Student: The target is the SF4 helicase domain-containing protein from Clavispora lusitaniae, and the binder is a 71-residue minibinder.
Target sequence: MLLHLSPADGIIPCLLEVFAIIQADYTSGERIVYFNNTTSGALLRAMAESDRAWVEDEKVLKSFEYERVSDLFELAEKLRQGADLVIIERLDRIARESGPESYNRQNEAVAEIMNLLPDDAVFIDDWAYLEEYYSFDE
Starting binder: LEELIKDMKIMLKMLKSMKLSPSSYELFYDFYQEKMEEFEEAEDDDDEKKEEAEELLKEIAEELKKLKNQN

Modelled complex:
Amino acid sequence: MLLHLSPADGIIPCLLEVFAIIQADYTSGERIVYFNNTTSGALLRAMAESDRAWVEDEKVLKSFEYERVSDLFELAEKLRQGADLVIIERLDRIARESGPESYNRQNEAVAEIMNLLPDDAVFIDDWAYLEEYYSFDE
Amino acid sequence: LEELIKDMKIMLKMLKSMKLSPSSYELFYDFYQEKMEEFEEAEDDDDEKKEEAEELLKEIAEELKKLKNQN
């Protein structure tokens, strides 16, 4: 499962969809990692307000990780550690911080990230580049 | 005031249960500051709930300090 969710109507609807996936399939202590490059508490606010049982389940919380990454290379490094579910918020923002000077470096870095993903991954952004070069499930 | 206490209990559980790196400090601090402001603006005269909320805020601040100092 590889999803591309649009935050055009706000990030909360995207997060609620991710939380439903966690509740359905990821409540047995599987490793979940959420990546972004922000200081906003929107993720935690959404978790607290979601009324999802997994948010209060210590077994699930022990396996839920948040990582702030500065660029595509740091993201790839973290992805090599492995996970069962990966969520990447605003890959376009992470890519922008990686330096805009070479399309070849960006293309190679994104391709490596796509190769490092587990079977289940979610992108939350409106980056047309991803839709142009890669196929997503609905 | 009761919803504030609910949110703070969930935040505290997240801080104590999740595997957190120092990179998550600013995320939790932003959420904590929002709840601190809500507590200061609350017009509830229930002393027991006010005391419970204050204790939760102190516990959350302690966990945030641990998170910041983990490295």
All the structures and binding effects discussed here are computed predictions; none has been measured.

Student: The first mutant carries four substitutions in the binder: K6Q and K13H in helix 1, F31L and E34A in helix 2. How does it compare with the starting design?

Tutor: It is predicted to impair binding by a large margin, so the starting design remains the current lead. In that design, the binder's Lys6 forms a salt bridge with the target's Asp51, and Glu34 forms one with Arg45. Lys13 hydrogen-bonds to the backbone of the target's Glu56 and also touches Glu58 and Leu61, while Phe31 covers Leu44, Arg45 and Ala48. The model does not place the mutant reliably, so its new contacts can't be read. A likely factor is lost charge pairing, since Gln6 and Ala34 are both uncharged, but four changes came together and none can be blamed alone.

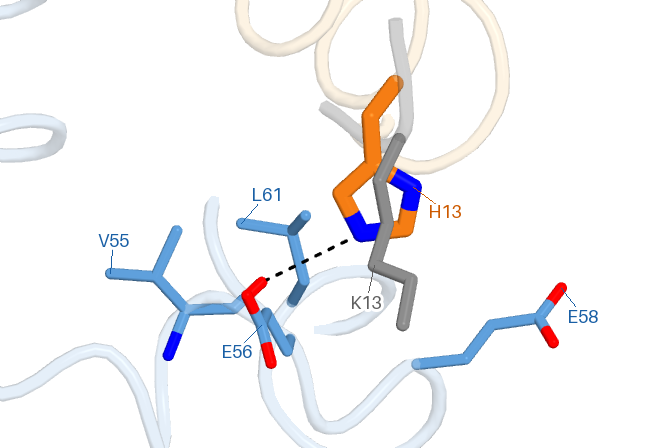
Close-up of K13H, with the old side chain in gray, the new one in orange and the target's Val55, Glu56, Glu58 and Leu61 in blue. Each close-up shows one of several predicted models, with close polar atoms joined by dashes; a bond that most other predictions lack is treated as absent in the text.

Student: Next, S21D in the loop between the first two helices is paired with E34L in helix 2. What happens?

Tutor: Computed binding goes down, and the current lead stays as it is. Ser21 has only a marginal contact with the target's Tyr66 and Glu67. Glu34 does more, pairing its negative charge with the positive charge of Arg45. Leucine has no charge to offer that arginine, which probably hurts, though S21D may contribute too. Again, the mutant has no dependable placement at the interface.

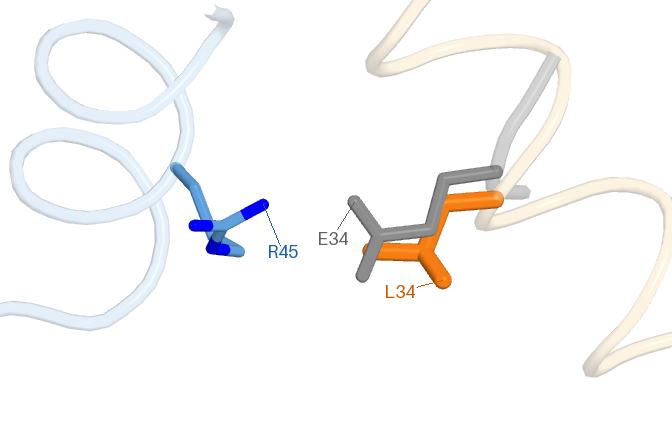
Close-up of E34L beside the target's Arg45.

Student: What about E26N with F28W, both in helix 2?

Tutor: This mutant comes out behind in the prediction and is dropped. In the current lead, Glu26 touches the target's Thr39 and forms a salt bridge with Arg68, while Phe28 lies against Leu44. Tryptophan keeps the aromatic character but is larger, and it may not fit where phenylalanine does. That is only an inference: the pose is uncertain, and the two substitutions are not separated.

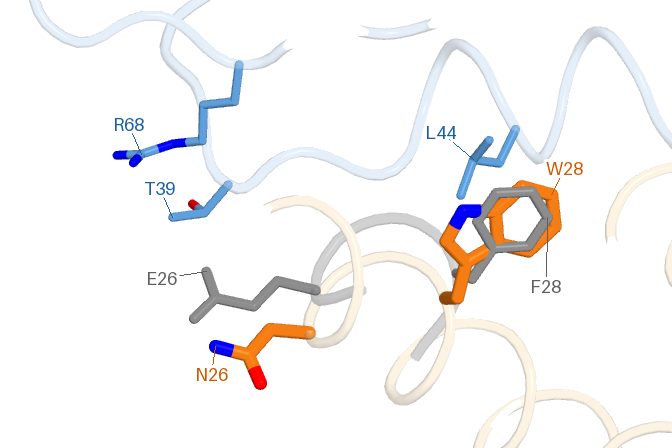
Close-up of E26N and F28W near the target's Thr39, Leu44 and Arg68.

Student: Now four substitutions along helix 2: S24Y, E26Q, L27K and F28Y. Does the current lead hold?

Tutor: It does, because predicted affinity falls sharply with this set. Before the change, Ser24 rests on the target's Tyr66, and Leu27 contacts Gly41, Leu44 and Tyr66. Glu26 reaches Thr39 and Arg68, and Phe28 covers Leu44. L27K is the most suspicious of the four, since it puts a charged side chain where a nonpolar one meets Leu44. With no trustworthy pose for the mutant, that suspicion can't be confirmed.

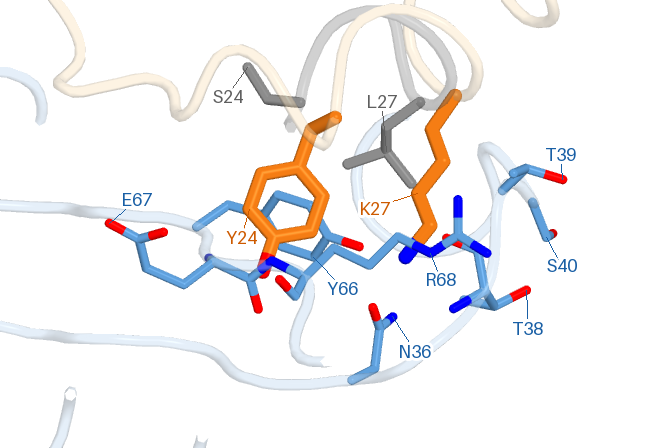
Close-up of S24Y and L27K, with the mutant laid onto the earlier design's pose, near the target's Asn36, Thr38, Thr39, Ser40, Tyr66, Glu67 and Arg68.

Student: The next mutant has K13R in helix 1, K19R in the loop, and S24M and F28L in helix 2. Two of these keep a positive charge. Does that matter?

Tutor: Not enough to help: the set is predicted to be deleterious, and the current lead is unchanged. Lys13 hydrogen-bonds to the backbone of the target's Glu56, and Lys19 lies against Glu65. Arginine preserves the charge at both places, so loss of charge cannot be the reason. Ser24 sits on Tyr66 and Phe28 on Leu44, and both of those side chains change as well. The contacts don't show which substitution does the damage, and the model gives no firm placement for the new side chains.

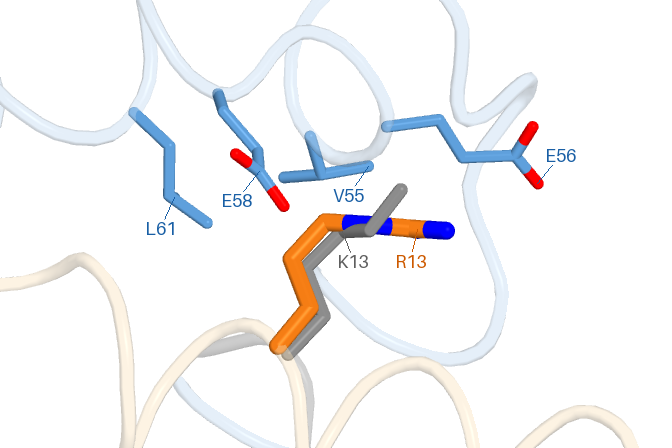
Close-up of K13R near the target's Val55, Glu56, Glu58 and Leu61.

Student: E26A in helix 2 comes with E55R in helix 3. Where does that land?

Tutor: It is predicted to improve binding, and it becomes the current lead. Ala26 still touches the target's Thr39 but gives up the salt bridge that Glu26 made with Arg68. Residue 55 has no steady contact with the target before or after. Elsewhere, the binder's Ser21 now hydrogen-bonds to the target's Glu67, and Ser23 hydrogen-bonds to the backbone of Arg68 and rests against it. Those gains may make up for the lost salt bridge, but the two substitutions were not tested apart.

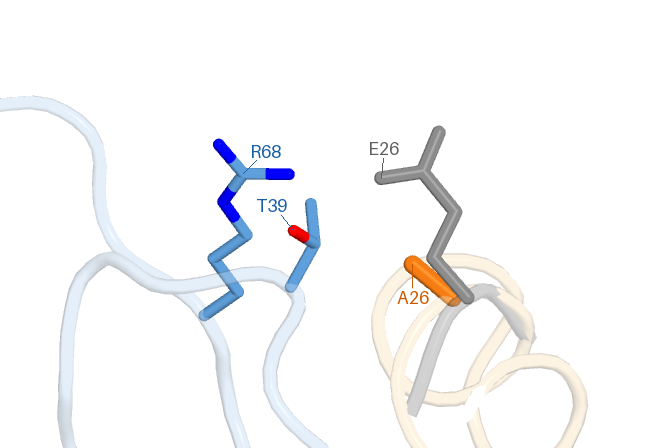
Close-up of E26A near the target's Thr39 and Arg68.

Student: Starting from that lead, what do M18F in the loop and S24V in helix 2 do?

Tutor: Computed binding goes down by a wide margin, so both are discarded. Met18 fills a nonpolar area formed by the target's Leu61 and Phe64, and Ser24 lies on Tyr66. Phenylalanine and valine are both nonpolar, so polarity at position 18 is not the problem. The contacts don't explain so large a drop, and the mutant's pose is not reliable enough to add a clue.

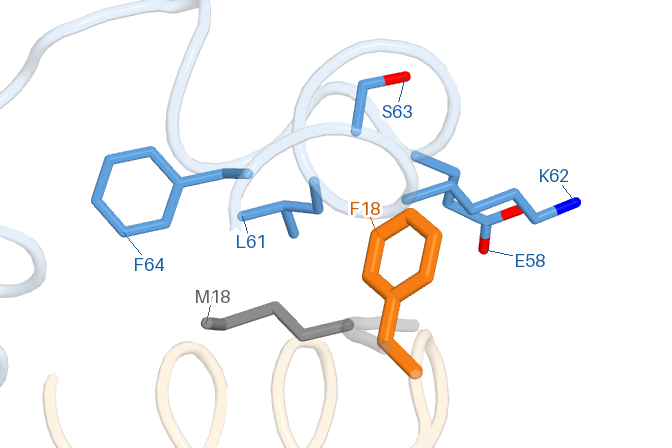
Close-up of M18F, with the mutant laid onto the earlier design's pose, near the target's Glu58, Leu61, Lys62, Ser63 and Phe64.

Student: Four more substitutions: D7H and I10V in helix 1, S24E and L27V in helix 2. How do they fare?

Tutor: Predicted affinity rises strongly, and this mutant takes over as the current lead. Asp7 had been close to the target's Glu49, two negative charges side by side; His7 rests against Glu49 instead. Val10 keeps the contact with Ala48 and adds Val55 and Glu56. Glu24 leaves Tyr66 but hydrogen-bonds to Ser40 and touches Leu44. Val27 is smaller than leucine and keeps only Gly41 and Leu44 from a wider set of contacts.

There are side effects too. Lys13 trades its hydrogen bond to the backbone of Glu56 for a salt bridge with Glu58, and the hydrogen bonds from Ser21 and Ser23 disappear. Removing the clash of like charges at position 7 is a plausible part of the gain, but the credit can't be divided among the four.

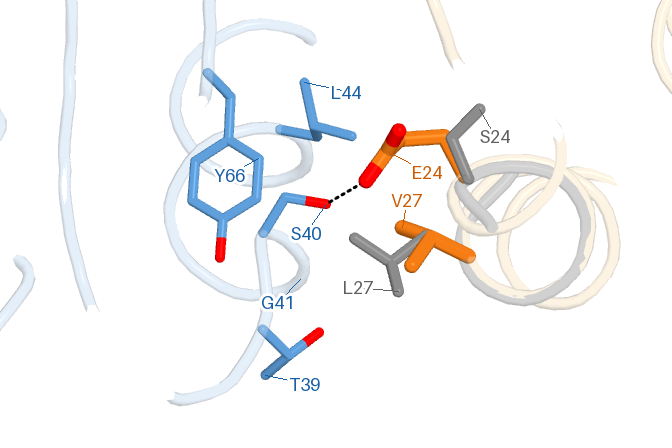
Close-up of S24E and L27V, with the old binder laid onto the new pose, near the target's Thr39, Ser40, Gly41, Leu44 and Tyr66.

Student: Next come M11W in helix 1, K19H in the loop, and F31T and K35F in helix 2. Better or worse than the current lead?

Tutor: Much worse in the prediction, so the current lead stands. Met11 only grazes the target's Ala48, and Lys35 only grazes Glu49. Lys19 forms a salt bridge with Glu65, and Phe31 covers Leu44 and Arg45. Threonine is small and partly polar, so it probably covers Leu44 poorly. The other three substitutions could matter as well, and the new side chains are not placed with confidence.

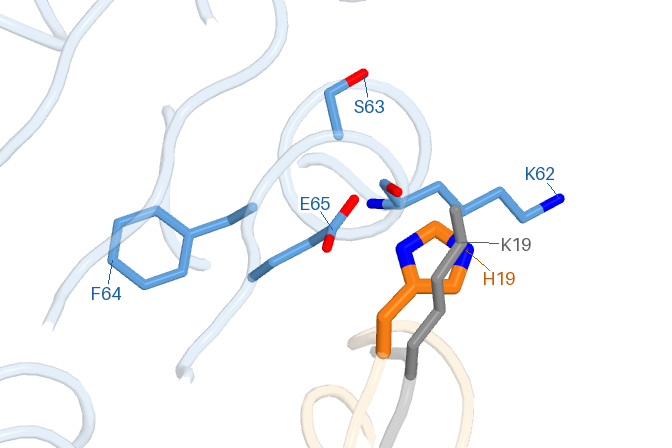
Close-up of K19H near the target's Lys62, Ser63, Phe64 and Glu65.

Student: Two substitutions in helix 1 now: H7F and K9R. What is the verdict?

Tutor: The mutant comes out ahead in the prediction and becomes the current lead. Phe7 keeps the contact His7 had with the target's Glu49 and adds one with Ala48. Arg9 comes just within reach of Glu56, where Lys9 had no steady contact. A nonpolar ring suits a small nonpolar residue like Ala48, which may explain part of the gain, although K9R came along with it. Nearby, the binder's Lys35 now sits close to Arg45, a mildly unfavorable pairing of like charges.

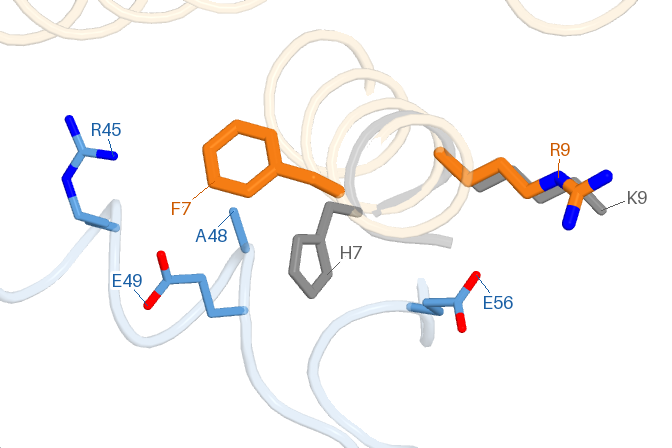
Close-up of H7F and K9R near the target's Arg45, Ala48, Glu49 and Glu56.

Student: Staying in helix 1, K13L is combined with S17Y. Does the extra nonpolar surface help?

Tutor: No, it is predicted to impair binding, and neither substitution is kept. Lys13 touches the target's Glu56 and Leu61 and forms a salt bridge with Glu58; Leu13 keeps only Glu56. Tyr17, on the other hand, widens the contact Ser17 had with Leu61 to include Glu58 and Lys62. Met14 and Met18 each lose their contact with Leu44, and Glu24 loses its hydrogen bond to Ser40. Leucine can't pair with a negative charge, so K13L is a reasonable suspect, but this mutant alone doesn't prove it.

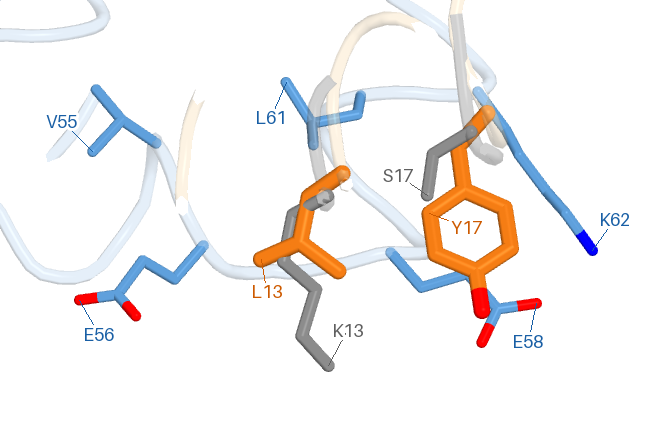
Close-up of K13L and S17Y near the target's Val55, Glu56, Glu58, Leu61 and Lys62.

Student: What if helix 1 takes M14E and S17A instead?

Tutor: Computed binding goes down heavily, and the current lead is kept. Met14 sits among the target's Leu44, Met47, Ala48 and Leu61, a distinctly nonpolar group, while Ser17 touches Leu61. A negatively charged glutamate is a poor match for such surroundings and is the likelier cause. S17A can't be cleared from this pair, and the mutant's interface is not resolved.

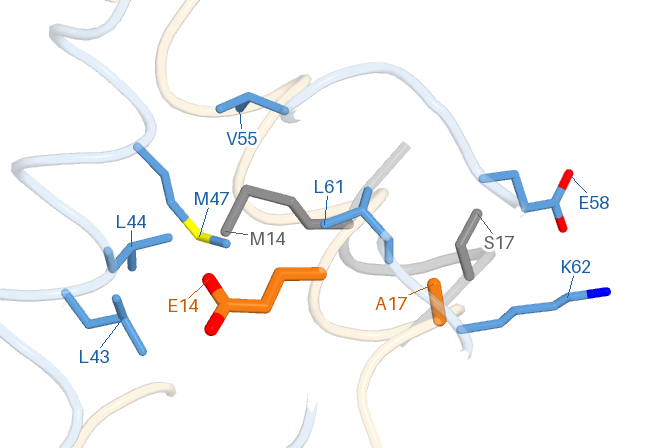
Close-up of M14E and S17A near the target's Leu43, Leu44, Met47, Val55, Glu58, Leu61 and Lys62.

Student: The next set is F7L and R9H in helix 1, with F31Q and E34K in helix 2. How does it do?

Tutor: It is predicted to be strongly deleterious, so nothing is carried forward. Phe7 covers the target's Ala48 and Glu49, Arg9 barely reaches Glu56, and Phe31 lies on Leu44 and Arg45. Glu34 holds its salt bridge with Arg45. E34K reverses that charge and would set positive against positive, a probable source of trouble. Three other changes accompany it, and the pose is too uncertain to apportion the loss.

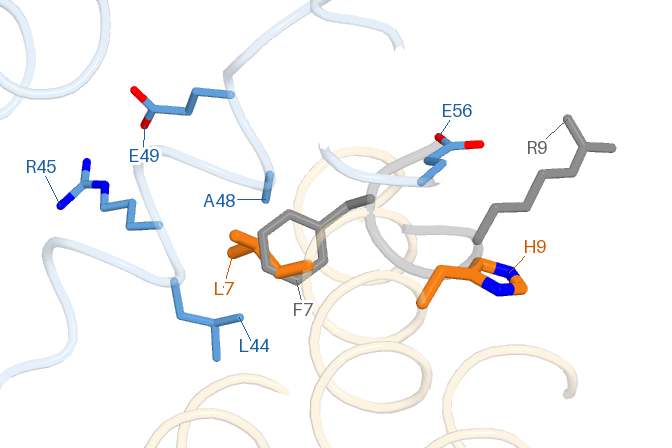
Close-up of F7L and R9H near the target's Leu44, Arg45, Ala48, Glu49 and Glu56.

Student: F7Y in helix 1 joins E24P, F28A and E34N in helix 2. What does the prediction say?

Tutor: Predicted affinity falls a long way, and the current lead survives. Phe7 touches Ala48 and Glu49 on the target. Glu24 hydrogen-bonds to Ser40 and also contacts Leu44 and Tyr66, Phe28 covers Leu44, and Glu34 pairs with Arg45. Alanine is much smaller than phenylalanine, so F28A probably leaves Leu44 less covered. The remaining substitutions also alter contact residues, and the model offers no firm view of the result.

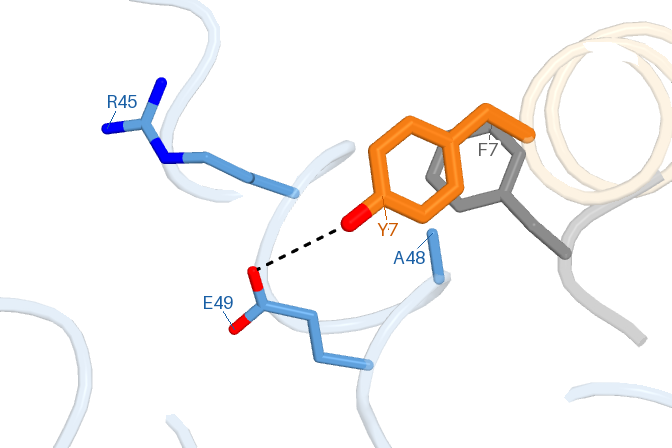
Close-up of F7Y near the target's Arg45, Ala48 and Glu49.

Student: Now F7M and M14Y in helix 1, plus M18L and K19E in the loop. Is any of this tolerated?

Tutor: Not as a set: the mutant falls far behind in the prediction and is rejected. Met14 and Met18 both lie over the target's Leu44, Met47 and Leu61, with Met14 also touching Ala48 and Met18 touching Phe64. Phe7 covers Ala48 and Glu49, and Lys19 is just within reach of Glu65. K19E brings a negative charge toward that glutamate, which may count against it. How much each change costs is unknown, as the new contacts are not dependable.

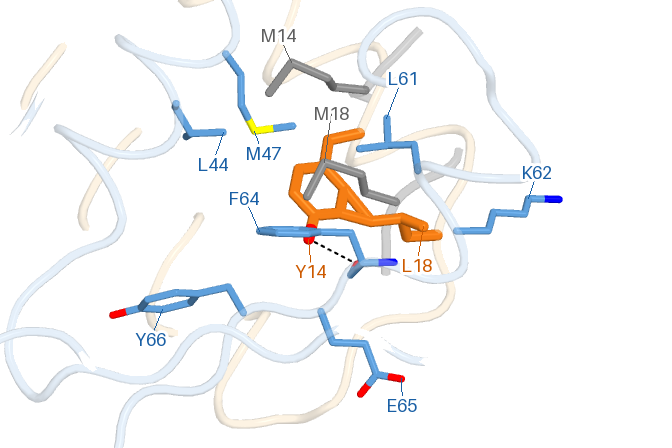
Close-up of M14Y and M18L near the target's Leu44, Met47, Leu61, Lys62, Phe64, Glu65 and Tyr66.

Student: S17Y returns in helix 1, this time with Q33E in helix 2. Does the new partner change the picture?

Tutor: The pair is predicted to be neutral, so the current lead stays in place. Tyr17 again extends the contact from the target's Leu61 to Glu58 and Lys62, and Lys13 gains a salt bridge with Glu56. Residue 33 has no steady target contact either way. The added contacts bring no predicted benefit, and they don't show why. The result does strengthen the case against K13L in the earlier S17Y mutant.

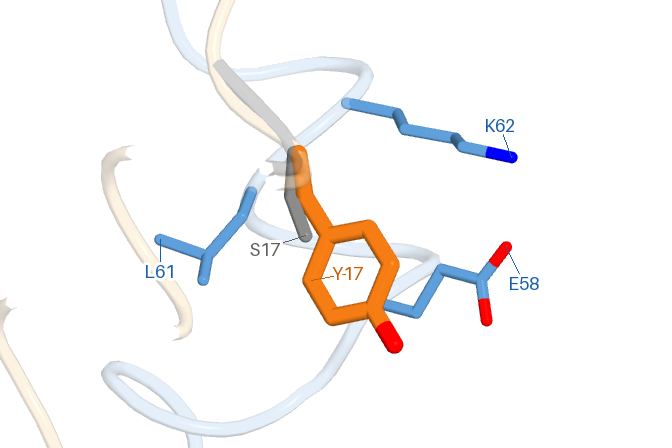
Close-up of S17Y, tested with Q33E, near the target's Glu58, Leu61 and Lys62.

Student: And S17Y with M8L, both in helix 1?

Tutor: Computed binding is essentially unchanged, and the current lead is retained. Residue 8 has no steady contact with the target as methionine or as leucine, so little effect is expected from it. Tyr17 makes the same wider contact with Glu58, Leu61 and Lys62. Lys13 gains a salt bridge with Glu56, and Lys19 settles against Glu65. Tyrosine at position 17 looks tolerated rather than useful.

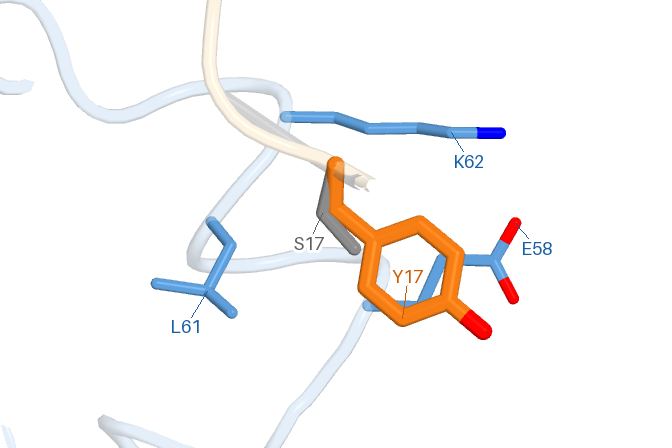
Close-up of S17Y, tested with M8L, near the target's Glu58, Leu61 and Lys62.

Student: S17Y once more, now with S21P in the loop. Where does this one come out?

Tutor: Behind the current lead in the prediction, so it is not adopted. Pro21 gains a contact with the target's Tyr66, and Glu24 hydrogen-bonds to the backbone of Ser40. However, Met14 loses both Leu44 and Leu61, and Glu24 loses Leu44. Since S17Y is neutral in two other pairings, S21P is the likelier cause; proline's rigidity may shift the loop.

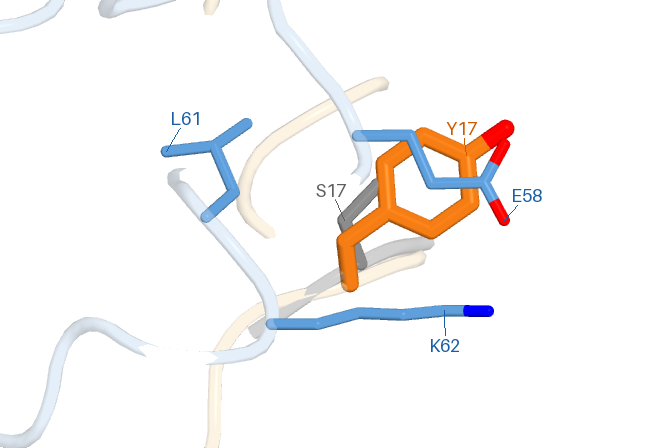
Close-up of S17Y, tested with S21P, near the target's Glu58, Leu61 and Lys62.

Student: Which design finishes as the overall best, then?

Tutor: The one that gained H7F and K9R. Relative to the starting design it carries D7F, K9R, I10V, S24E, E26A, L27V and E55R, and it is predicted to bind far better.
Final binder: LEELIKFMRVMLKMLKSMKLSPSEYAVFYDFYQEKMEEFEEAEDDDDEKKEEAERLLKEIAEELKKLKNQN

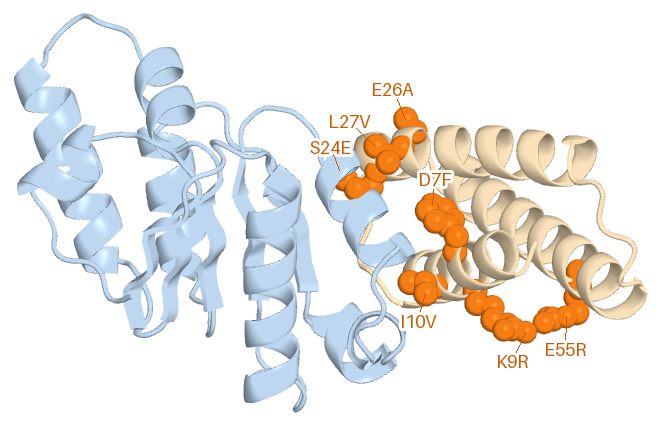
The whole final complex, with the target in pale blue, the binder in pale orange and the side chains that differ from the start as orange spheres.

Student: What does this target want from a binder?

Tutor: The predictions favor a nonpolar center with charges matched around it. In the center, Met14 and Met18 cover the target's Leu44, Met47 and Leu61, while Phe28 and Phe31 also cover Leu44. Every replacement tried at these four positions sits in a losing mutant, though always alongside other changes. Phe7 suits Ala48 and Glu49, and Val10 suits Ala48, Val55 and Glu56. At position 27, a modest nonpolar residue such as valine is favored, and lysine appears in a poor mutant.

Around that center, the predictions favor keeping Lys6 for Asp51, Lys13 for Glu58 and Glu34 for Arg45. Glu24 is favored for its hydrogen bond to Ser40. Position 26 doesn't need its salt bridge, since alanine appears in an improved mutant, and position 17 accepts serine or tyrosine.

What to avoid is a charge placed against Leu44 and its nonpolar neighbors, a negative charge beside Glu49, a positive one in place of Glu34, and proline at position 21. Most of these lessons come from substitutions made together, so they are strong hints, not isolated effects.